The binder covered a surface of a Knr4/Smi1-like domain-containing protein from Bacteroidota where a helix bearing phenylalanines and glutamates meets loops containing glycines, a tryptophan and further acidic residues. All structures and binding outcomes described here were computed predictions, and none was measured experimentally.

Target sequence: MEIIVECDKRLEELYKFSDSILYLGEPILDSRLENLESQIGFKLPEDFKYILKKHNKFSLAGTEVYGLSENYGGSSLDFVYNFEHFEAEQEMPKPFFPFSPDGQGNHYCLDLSKIKDGLCPVVFWQWDIEYEDLADVEECNTNFLDWIGEVMIEWTLEVYDYDGSEK

Starting minibinder, 86 residues: GLKIKYSKSIPEEHIEELAKEVRKLFGKEADYLSIALKLAAKKGHVQINIYNSRTQGAFGDFFKYSEDKEEFIKNAKEVLKKYKNQ

Modelled complex:
Amino acid sequence: MEIIVECDKRLEELYKFSDSILYLGEPILDSRLENLESQIGFKLPEDFKYILKKHNKFSLAGTEVYGLSENYGGSSLDFVYNFEHFEAEQEMPKPFFPFSPDGQGNHYCLDLSKIKDGLCPVVFWQWDIEYEDLADVEECNTNFLDWIGEVMIEWTLEVYDYDGSEK
Amino acid sequence: GLKIKYSKSIPEEHIEELAKEVRKLFGKEADYLSIALKLAAKKGHVQINIYNSRTQGAFGDFFKYSEDKEEFIKNAKEVLKKYKNQ
Repeated sequence: MEIIVECDKRLEELYKFSDSILYLGEPILDSRLENLESQIGFKLPEDFKYILKKHNKFSLAGTEVYGLSENYGGSSLDFVYNFEHFEAEQEMPKPFFPFSPDGQGNHYCLDLSKIKDGLCPVVFWQWDIEYEDLADVEECNTNFLDWIGEVMIEWTLEVYDYDGSEK
Repeated sequence: GLKIKYSKSIPEEHIEELAKEVRKLFGKEADYLSIALKLAAKKGHVQINIYNSRTQGAFGDFFKYSEDKEEFIKNAKEVLKKYKNQ
């Protein structure tokens, strides 16, 4: 209940942006997310599932949250998870769930090992750092909603106004 | 300018040719692009990530790896054109 209210508040702020820089995908069925959870062997946090179910893939200015679709190819949540965990030369820890690229081969990930009360932190995985201790992986945000607020919205507002014009 | 970071296992001549093709496809916009090429451990495919510092946009996809330079470039260009046309 409280998580859904906070999700809706964050979506209301996101909806203020012009569709010239805001992309919102179509809804998907709960069963698609349930299948993904079964495939990866972890539950996803409630804030992430609620938002992705309403907007399967979304982006602001170019900060993208991956969606789940056969049509998204190498930019689909399941495909990216499989690459980072089973094919990459340096494999992510299994509970790291990549959801947004930084454009340098790195990913913002949910740390699914730390789900508490339907939420989990966001970490930043760098593909070319040889981590000796997982504690060295940068923890960026306390949850997905906070990541949307900071990395997607606040960083975009440093460059663009809500109407999509550059400052 | 154009920056390309890549797995050591990818031959440098592949990267040099790719840089030329990126500049042809994107012209001056290439100067804002950062590209990362992550080769899969079994060398079946390359994950490509593209960041545009002008728009702050990020794009990610995959293409089939090839030891043959011409085939590598052909496969990479298909993804680059997909990025350009979005």

The starting binder met this surface mainly through four strands. Its Lys5 and Lys38 formed salt bridges with target Asp128 and Glu84, respectively, while its Phe62 lay against Gly74, Phe79 and Phe83. Each variant was made from the best design so far, called the template. Throughout, substituted residues belong to the binder and their contact partners to the target.

Variant 1 combined A41L and Q56P. Ala41, in a loop, had formed a backbone hydrogen bond with Glu87 and touched Glu89, while Gln56 in strand 4 had rested on Val159. Predicted binding was essentially unchanged, and the starting design remained the template. Leu41 kept the backbone bond and Pro56 met Tyr160, suggesting an exchange of comparable contacts.

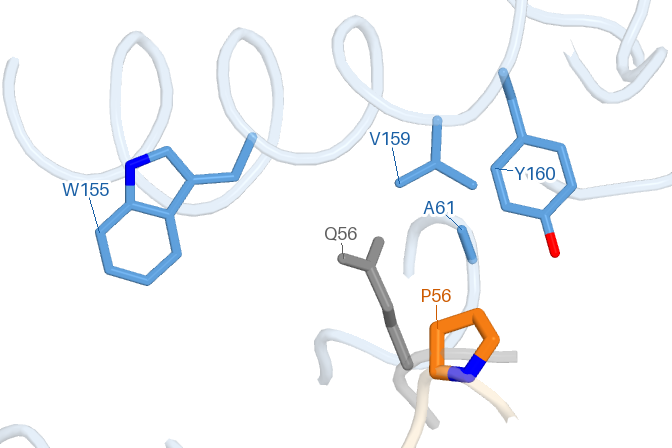
Q56P, with the old side chain in gray, the new one in orange, and target residues including Val159 and Tyr160 in blue. Each close-up shows one of several predicted models, with close polar atoms joined by dashes; the text goes by what most predictions agree on, which may be fewer bonds.

Variant 2 carried H45Y in strand 3 and G60M in strand 4. His45 had grazed Glu87, and the Gly60 backbone had hydrogen-bonded to Ser75. The predicted effect was strongly positive, and this variant became the template. Met60 lay against Tyr66, Ser75 and Pro101, whereas Tyr45 had no consistent partner. Binder Ile50 and Tyr51 also gained backbone hydrogen bonds with target Gly103. Added nonpolar packing and backbone pairing may explain the gain, although neither substitution was tested alone.

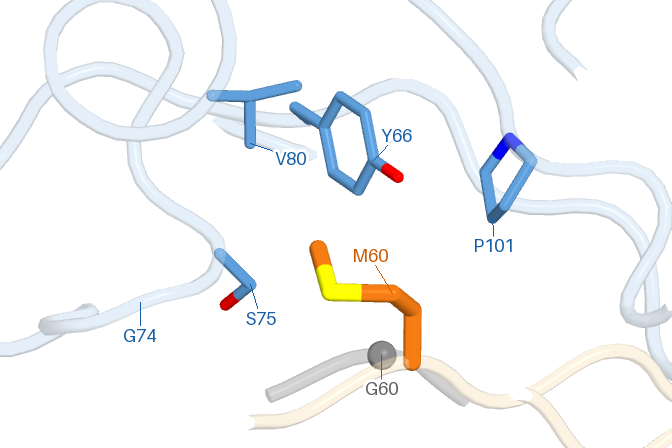
G60M with target Tyr66, Gly74, Ser75, Val80 and Pro101.

In variant 3, R23K and V79P altered helices 1 and 3, at positions that had made no lasting contact with the target. The result was a much better predicted binder and replaced the template. Neither new residue engaged the target, yet the binder loop from Ser7 to Ser9 gained packing and hydrogen bonds with target Glu89, while the backbone bond from binder Ala41 to Glu87 was among the contacts lost. Proline can distort a helix and might have adjusted the fold, but the contacts do not establish a cause.

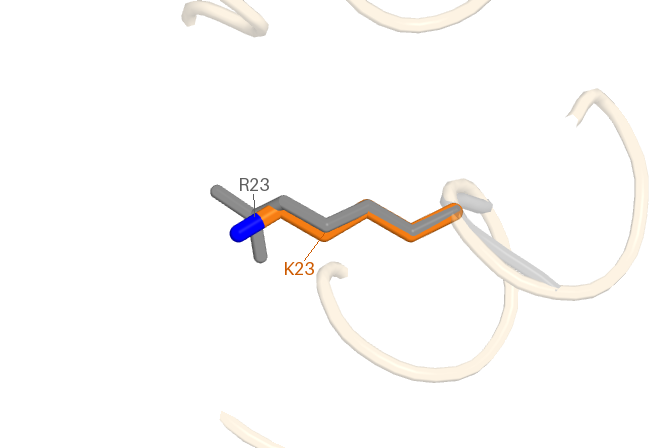
R23K, with the old binder laid onto the new pose and no target residue near enough to draw.

Variant 4 changed neighbors in strand 2 through K38M and L39T. Lys38 had paired with Glu84, hydrogen-bonded to the Gly105 backbone and lain against Phe83 and Trp127; Leu39 had shared a backbone bond with Glu89. By the model, this variant was far less likely to bind, and it was discarded. It could not be placed reliably on the target. Methionine lacks the charged amino group behind the lysine's polar contacts, which is a plausible cause.

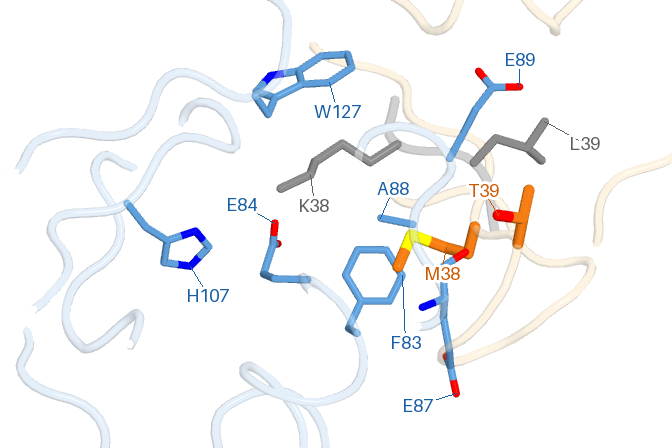
K38M and L39T laid onto the template's pose, near target Phe83, Glu84, Glu89 and Trp127.

Variant 5 introduced L37D and L39F into the same strand, where Leu37 had brushed Trp127 and Leu39 had bonded to the Glu89 backbone. The predicted effect was strongly negative, so the template stood. No dependable binding arrangement emerged. Aspartate is poorly suited to strands and adds negative charge near an acidic surface, either of which may have contributed.

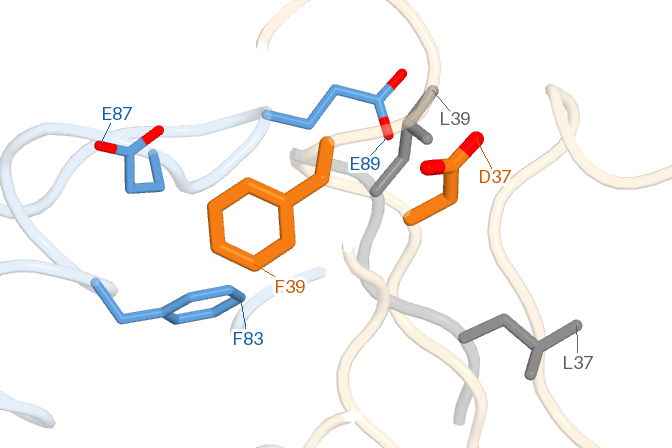
L37D and L39F with target Phe83, Glu87 and Glu89.

Variant 6 paired K5I in strand 1 with Q47E in strand 3. Lys5 had lain on Trp127 and bridged to Asp128, and Gln47 had rested on Phe83. This was a much poorer predicted binder and was not kept. Ile5 made no steady contact, and the bonds from binder Lys8 and Ser9 backbones to Glu89 disappeared. Glu47 still met Phe83 but sat near Glu84, so charge repulsion probably compounded the loss of a salt bridge.

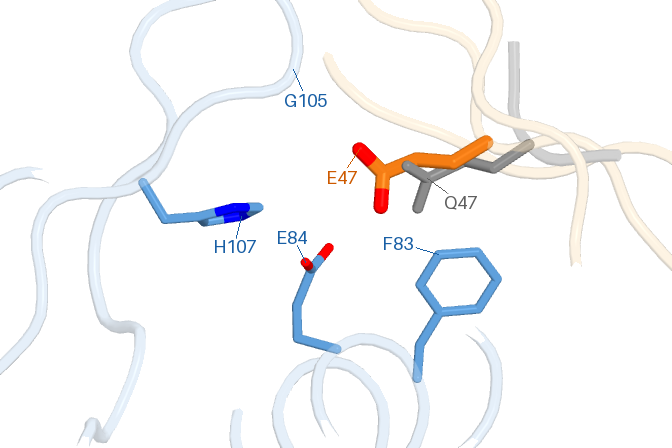
Q47E with target Phe83, Glu84, Gly105 and His107.

The substitutions in variant 7 were A36L in strand 2 and Y45R. In the template, Ala36 touched Trp127, and Tyr45 by now lay on Phe83 and hydrogen-bonded to Glu87. The model rated the variant far less likely to bind, and it was set aside. Leu36 still met Trp127 and Arg45 formed a salt bridge with Glu87, but binder Ser7 and Lys8 lost contacts with Glu89. The new charge pair apparently could not offset disturbances elsewhere.

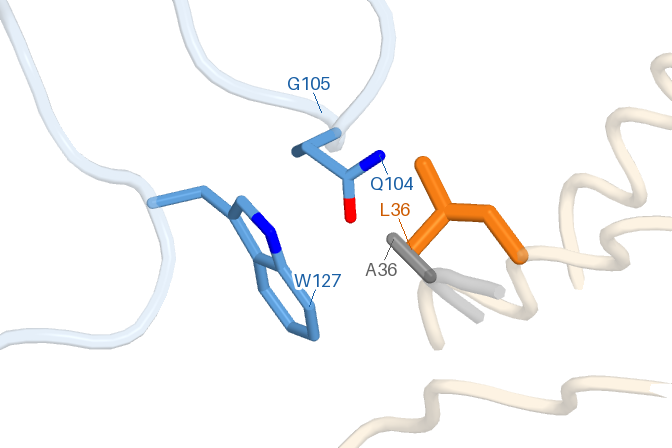
A36L with target Gln104, Gly105 and Trp127.

Variant 8 carried Y6F in strand 1 and L37Y in strand 2, replacing residues that had only skimmed Trp127. The predicted effect was large and negative, and neither substitution was retained. Both new rings were similarly marginal to the interface, so the contacts did not explain the result.

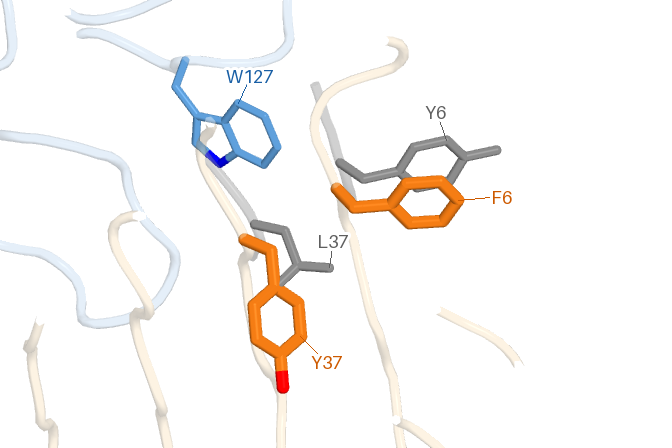
Y6F and L37Y with target Trp127.

Variant 9 combined S9N and K38L. Ser9 had hydrogen-bonded to Glu89, and Lys38 had linked Glu84, Gly105, Phe83 and Trp127. A far poorer predicted binder resulted, leaving the template in place. Asn9 had no stable partner, and Leu38 kept only Trp127. Nonpolar packing at position 38 seemed an inadequate replacement for polar bonds, though the loop substitution may have shared responsibility.

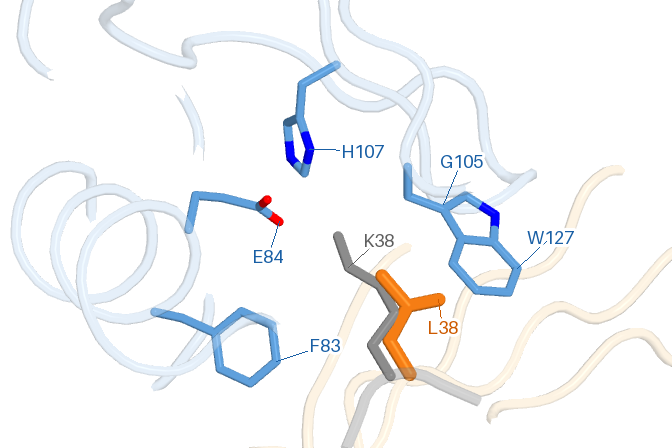
K38L with target Phe83, Glu84, Gly105, His107 and Trp127.

In variant 10, S34T in strand 2 accompanied Y51E in strand 3. Ser34 had lightly touched Gln104, and Tyr51 had packed against it. Binding was much less likely by the model, and the variant was dropped. The binder shifted, leaving Thr34 without a regular partner and Glu51 just reaching Gly62, Asp102 and Gly103. Exchanging an aromatic ring for a carboxylate near Asp102 may have loosened this edge.

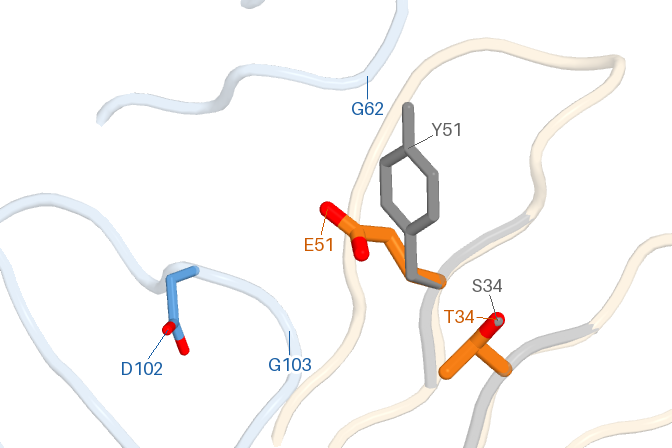
S34T and Y51E near target Gly62, Asp102 and Gly103, with the old binder laid onto the new pose.

Variant 11 introduced K5R and A36Y. Both old residues had contacted Trp127, and Lys5 had also paired with Asp128. The predicted effect was sharply negative, and the template was kept. In a shifted pose, Arg5 scarcely reached Asp128, Tyr36 lay on Gln104, and the binder's Ser7 to Ser9 loop lost contacts with Glu89. The larger side chains may have fitted poorly beside Trp127.

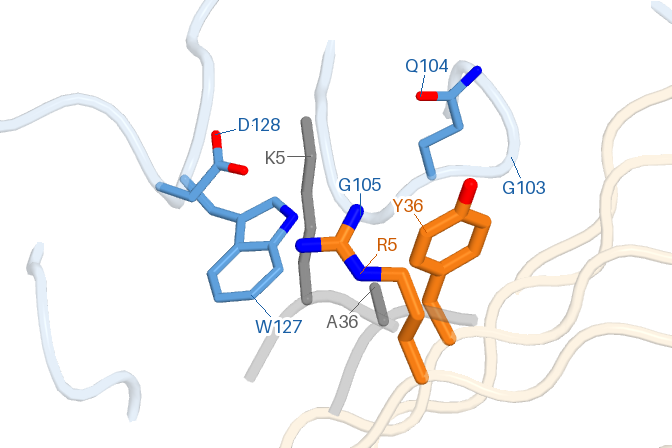
K5R and A36Y with target Gln104, Trp127 and Asp128.

Variant 12 joined L39F to F62L in strand 4. Leu39 had paired with the Glu89 backbone, and Phe62 had contacted Gly74 and Phe79. It proved a much poorer predicted binder and was not carried forward. Phe39 lost the backbone bond, and Leu62 retained only Gly74. Disturbed backbone pairing, lost aromatic packing or both could account for this.

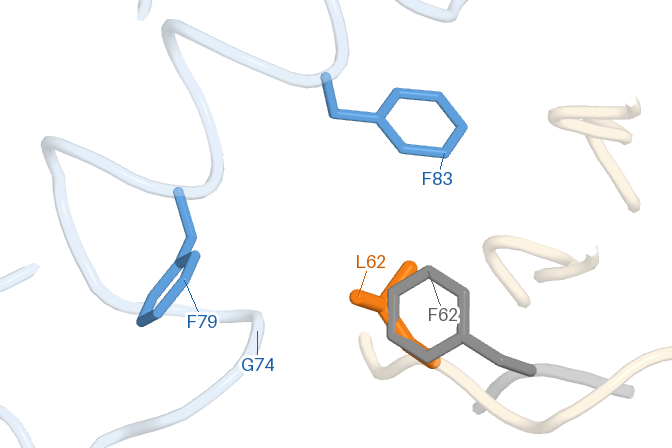
F62L with target Gly74, Phe79 and Phe83.

Variant 13 contained K8G and K38E. Lys8 had bonded through its backbone to Glu89 and formed a salt bridge with Glu130, while Lys38 had paired with Glu84. The model found this variant far less likely to bind, and the template stayed. Gly8 lost both contacts, and Glu38 touched Trp127 but brought its charge close to Glu84. Removing two positive charges and adding a negative one probably suited this acidic surface badly.

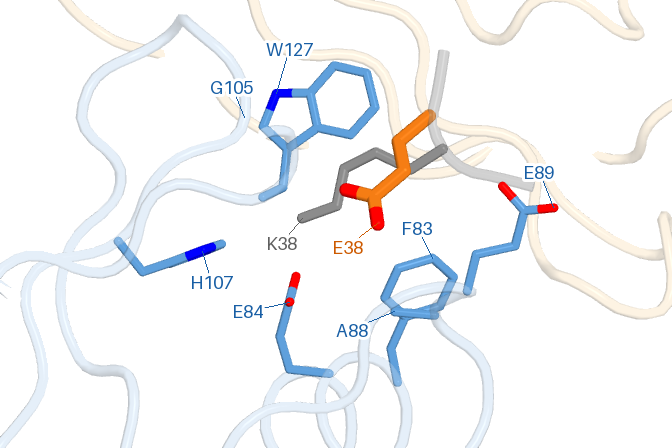
K38E with target Phe83, Glu84, Gly105 and Trp127.

Variant 14 placed K38R and A40S in strand 2, where Lys38 had bonded to Glu84 and Gly105 and Ala40 had rested on Glu87. Their joint predicted effect was strongly negative, and both were discarded. Arg38 preserved those bonds but no longer packed against Phe83, Ser40 made only glancing contacts, and binder Ser7 and Lys8 lost contacts with Glu89. Side-chain shape therefore appeared to matter alongside charge.

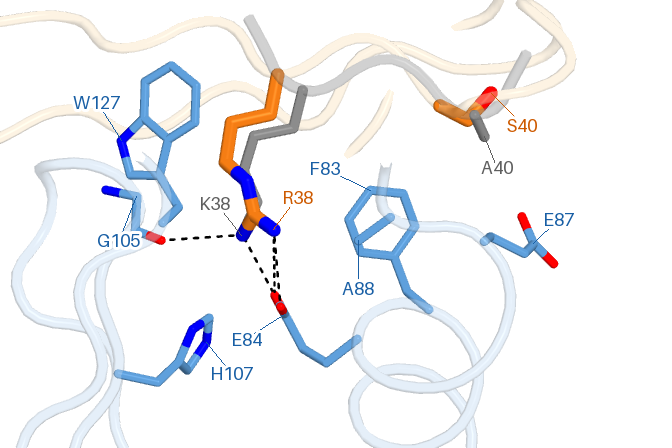
K38R and A40S with target Phe83, Glu84, Glu87 and Trp127.

Variant 15 combined K38R with Y51L, replacing the lysine that bridged to Glu84 and the tyrosine that lay on Gln104. It was a far poorer predicted binder than the template, which was retained. Arg38 kept the polar bonds and Leu51 still met Gln104, but binder Ser7 and Ser9 lost contacts with Glu89. Since both Arg38 variants weakened this loop's attachment, the bulkier group may have displaced it, although K38R was never tested alone.

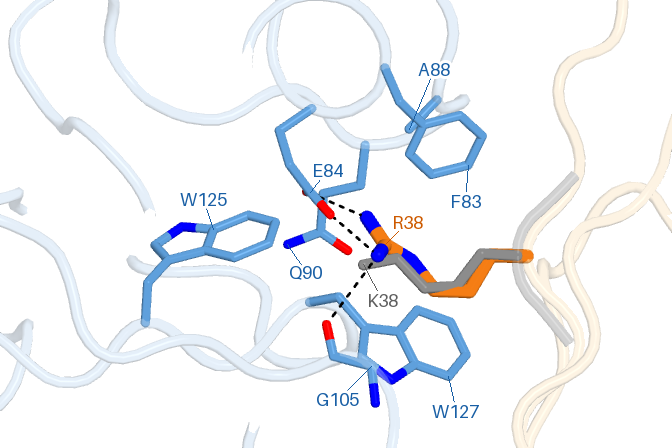
K38R with target Phe83, Glu84, Gly105 and Trp127.

Variant 16 carried A41I and Q47R. In the template, Ala41 only brushed Glu87 and Gln47 lay on Phe83. The predicted effect was roughly neutral, and the template was unchanged. Ile41 remained peripheral, while Arg47 kept Phe83 and hydrogen-bonded to the Gly74 backbone. That gain may have balanced the loss of the bond from binder Lys8 to Glu89.

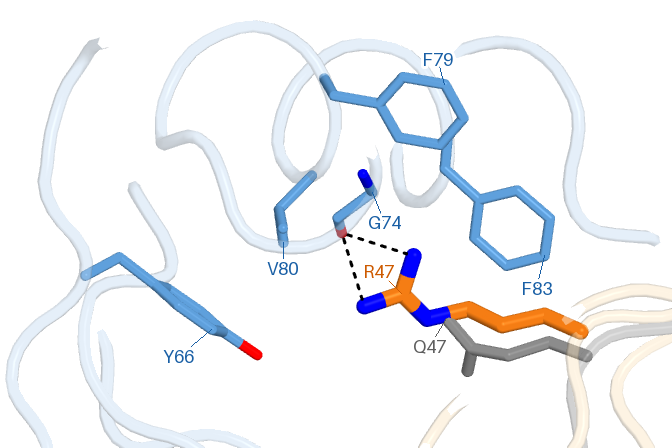
Q47R with target Tyr66, Gly74, Phe79, Val80 and Phe83.

The best design overall was variant 3, a much better predicted binder than the start, carrying R23K, H45Y, G60M and V79P.

Final sequence: GLKIKYSKSIPEEHIEELAKEVKKLFGKEADYLSIALKLAAKKGYVQINIYNSRTQGAFMDFFKYSEDKEEFIKNAKEPLKKYKNQ

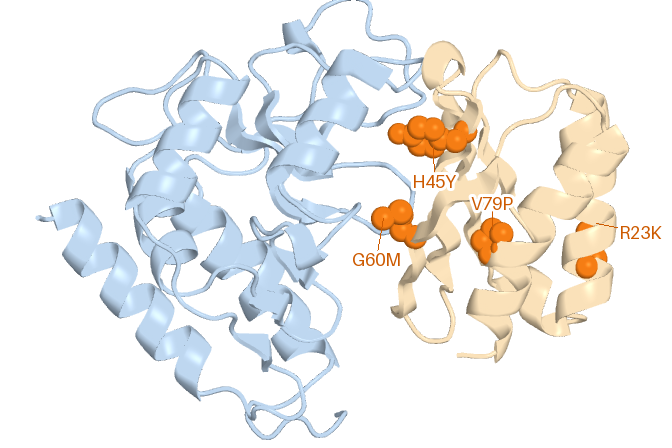
The final complex, with the target in pale blue, the binder in pale orange and side chains differing from the start as orange spheres.

The predictions favored a binder that met the target's acidic residues with lysines: Lys38 reaching Glu84 and the Gly105 backbone beside Phe83 and Trp127, Lys5 pairing with Asp128, and Lys8 with Glu130. They also favored hydrogen bonds to target Glu89 from binder Ser9 and the Leu39 backbone, and small side chains at binder positions 36 and 40. Larger binder residues supplied packing, with Tyr45 on Phe83, Tyr51 on Gln104, Phe62 on Phe79 and Met60, in the final pose, on Gly74. Binder position 41 tolerated larger aliphatic residues, and position 47 accepted arginine.

Because substitutions came in pairs, these individual preferences remained inferences. The predictions disfavored variants with acidic residues at binder positions 37, 38, 47 or 51, added bulk at 36, or any tested replacement of Lys5, Lys38 or Leu39, including arginine for either lysine.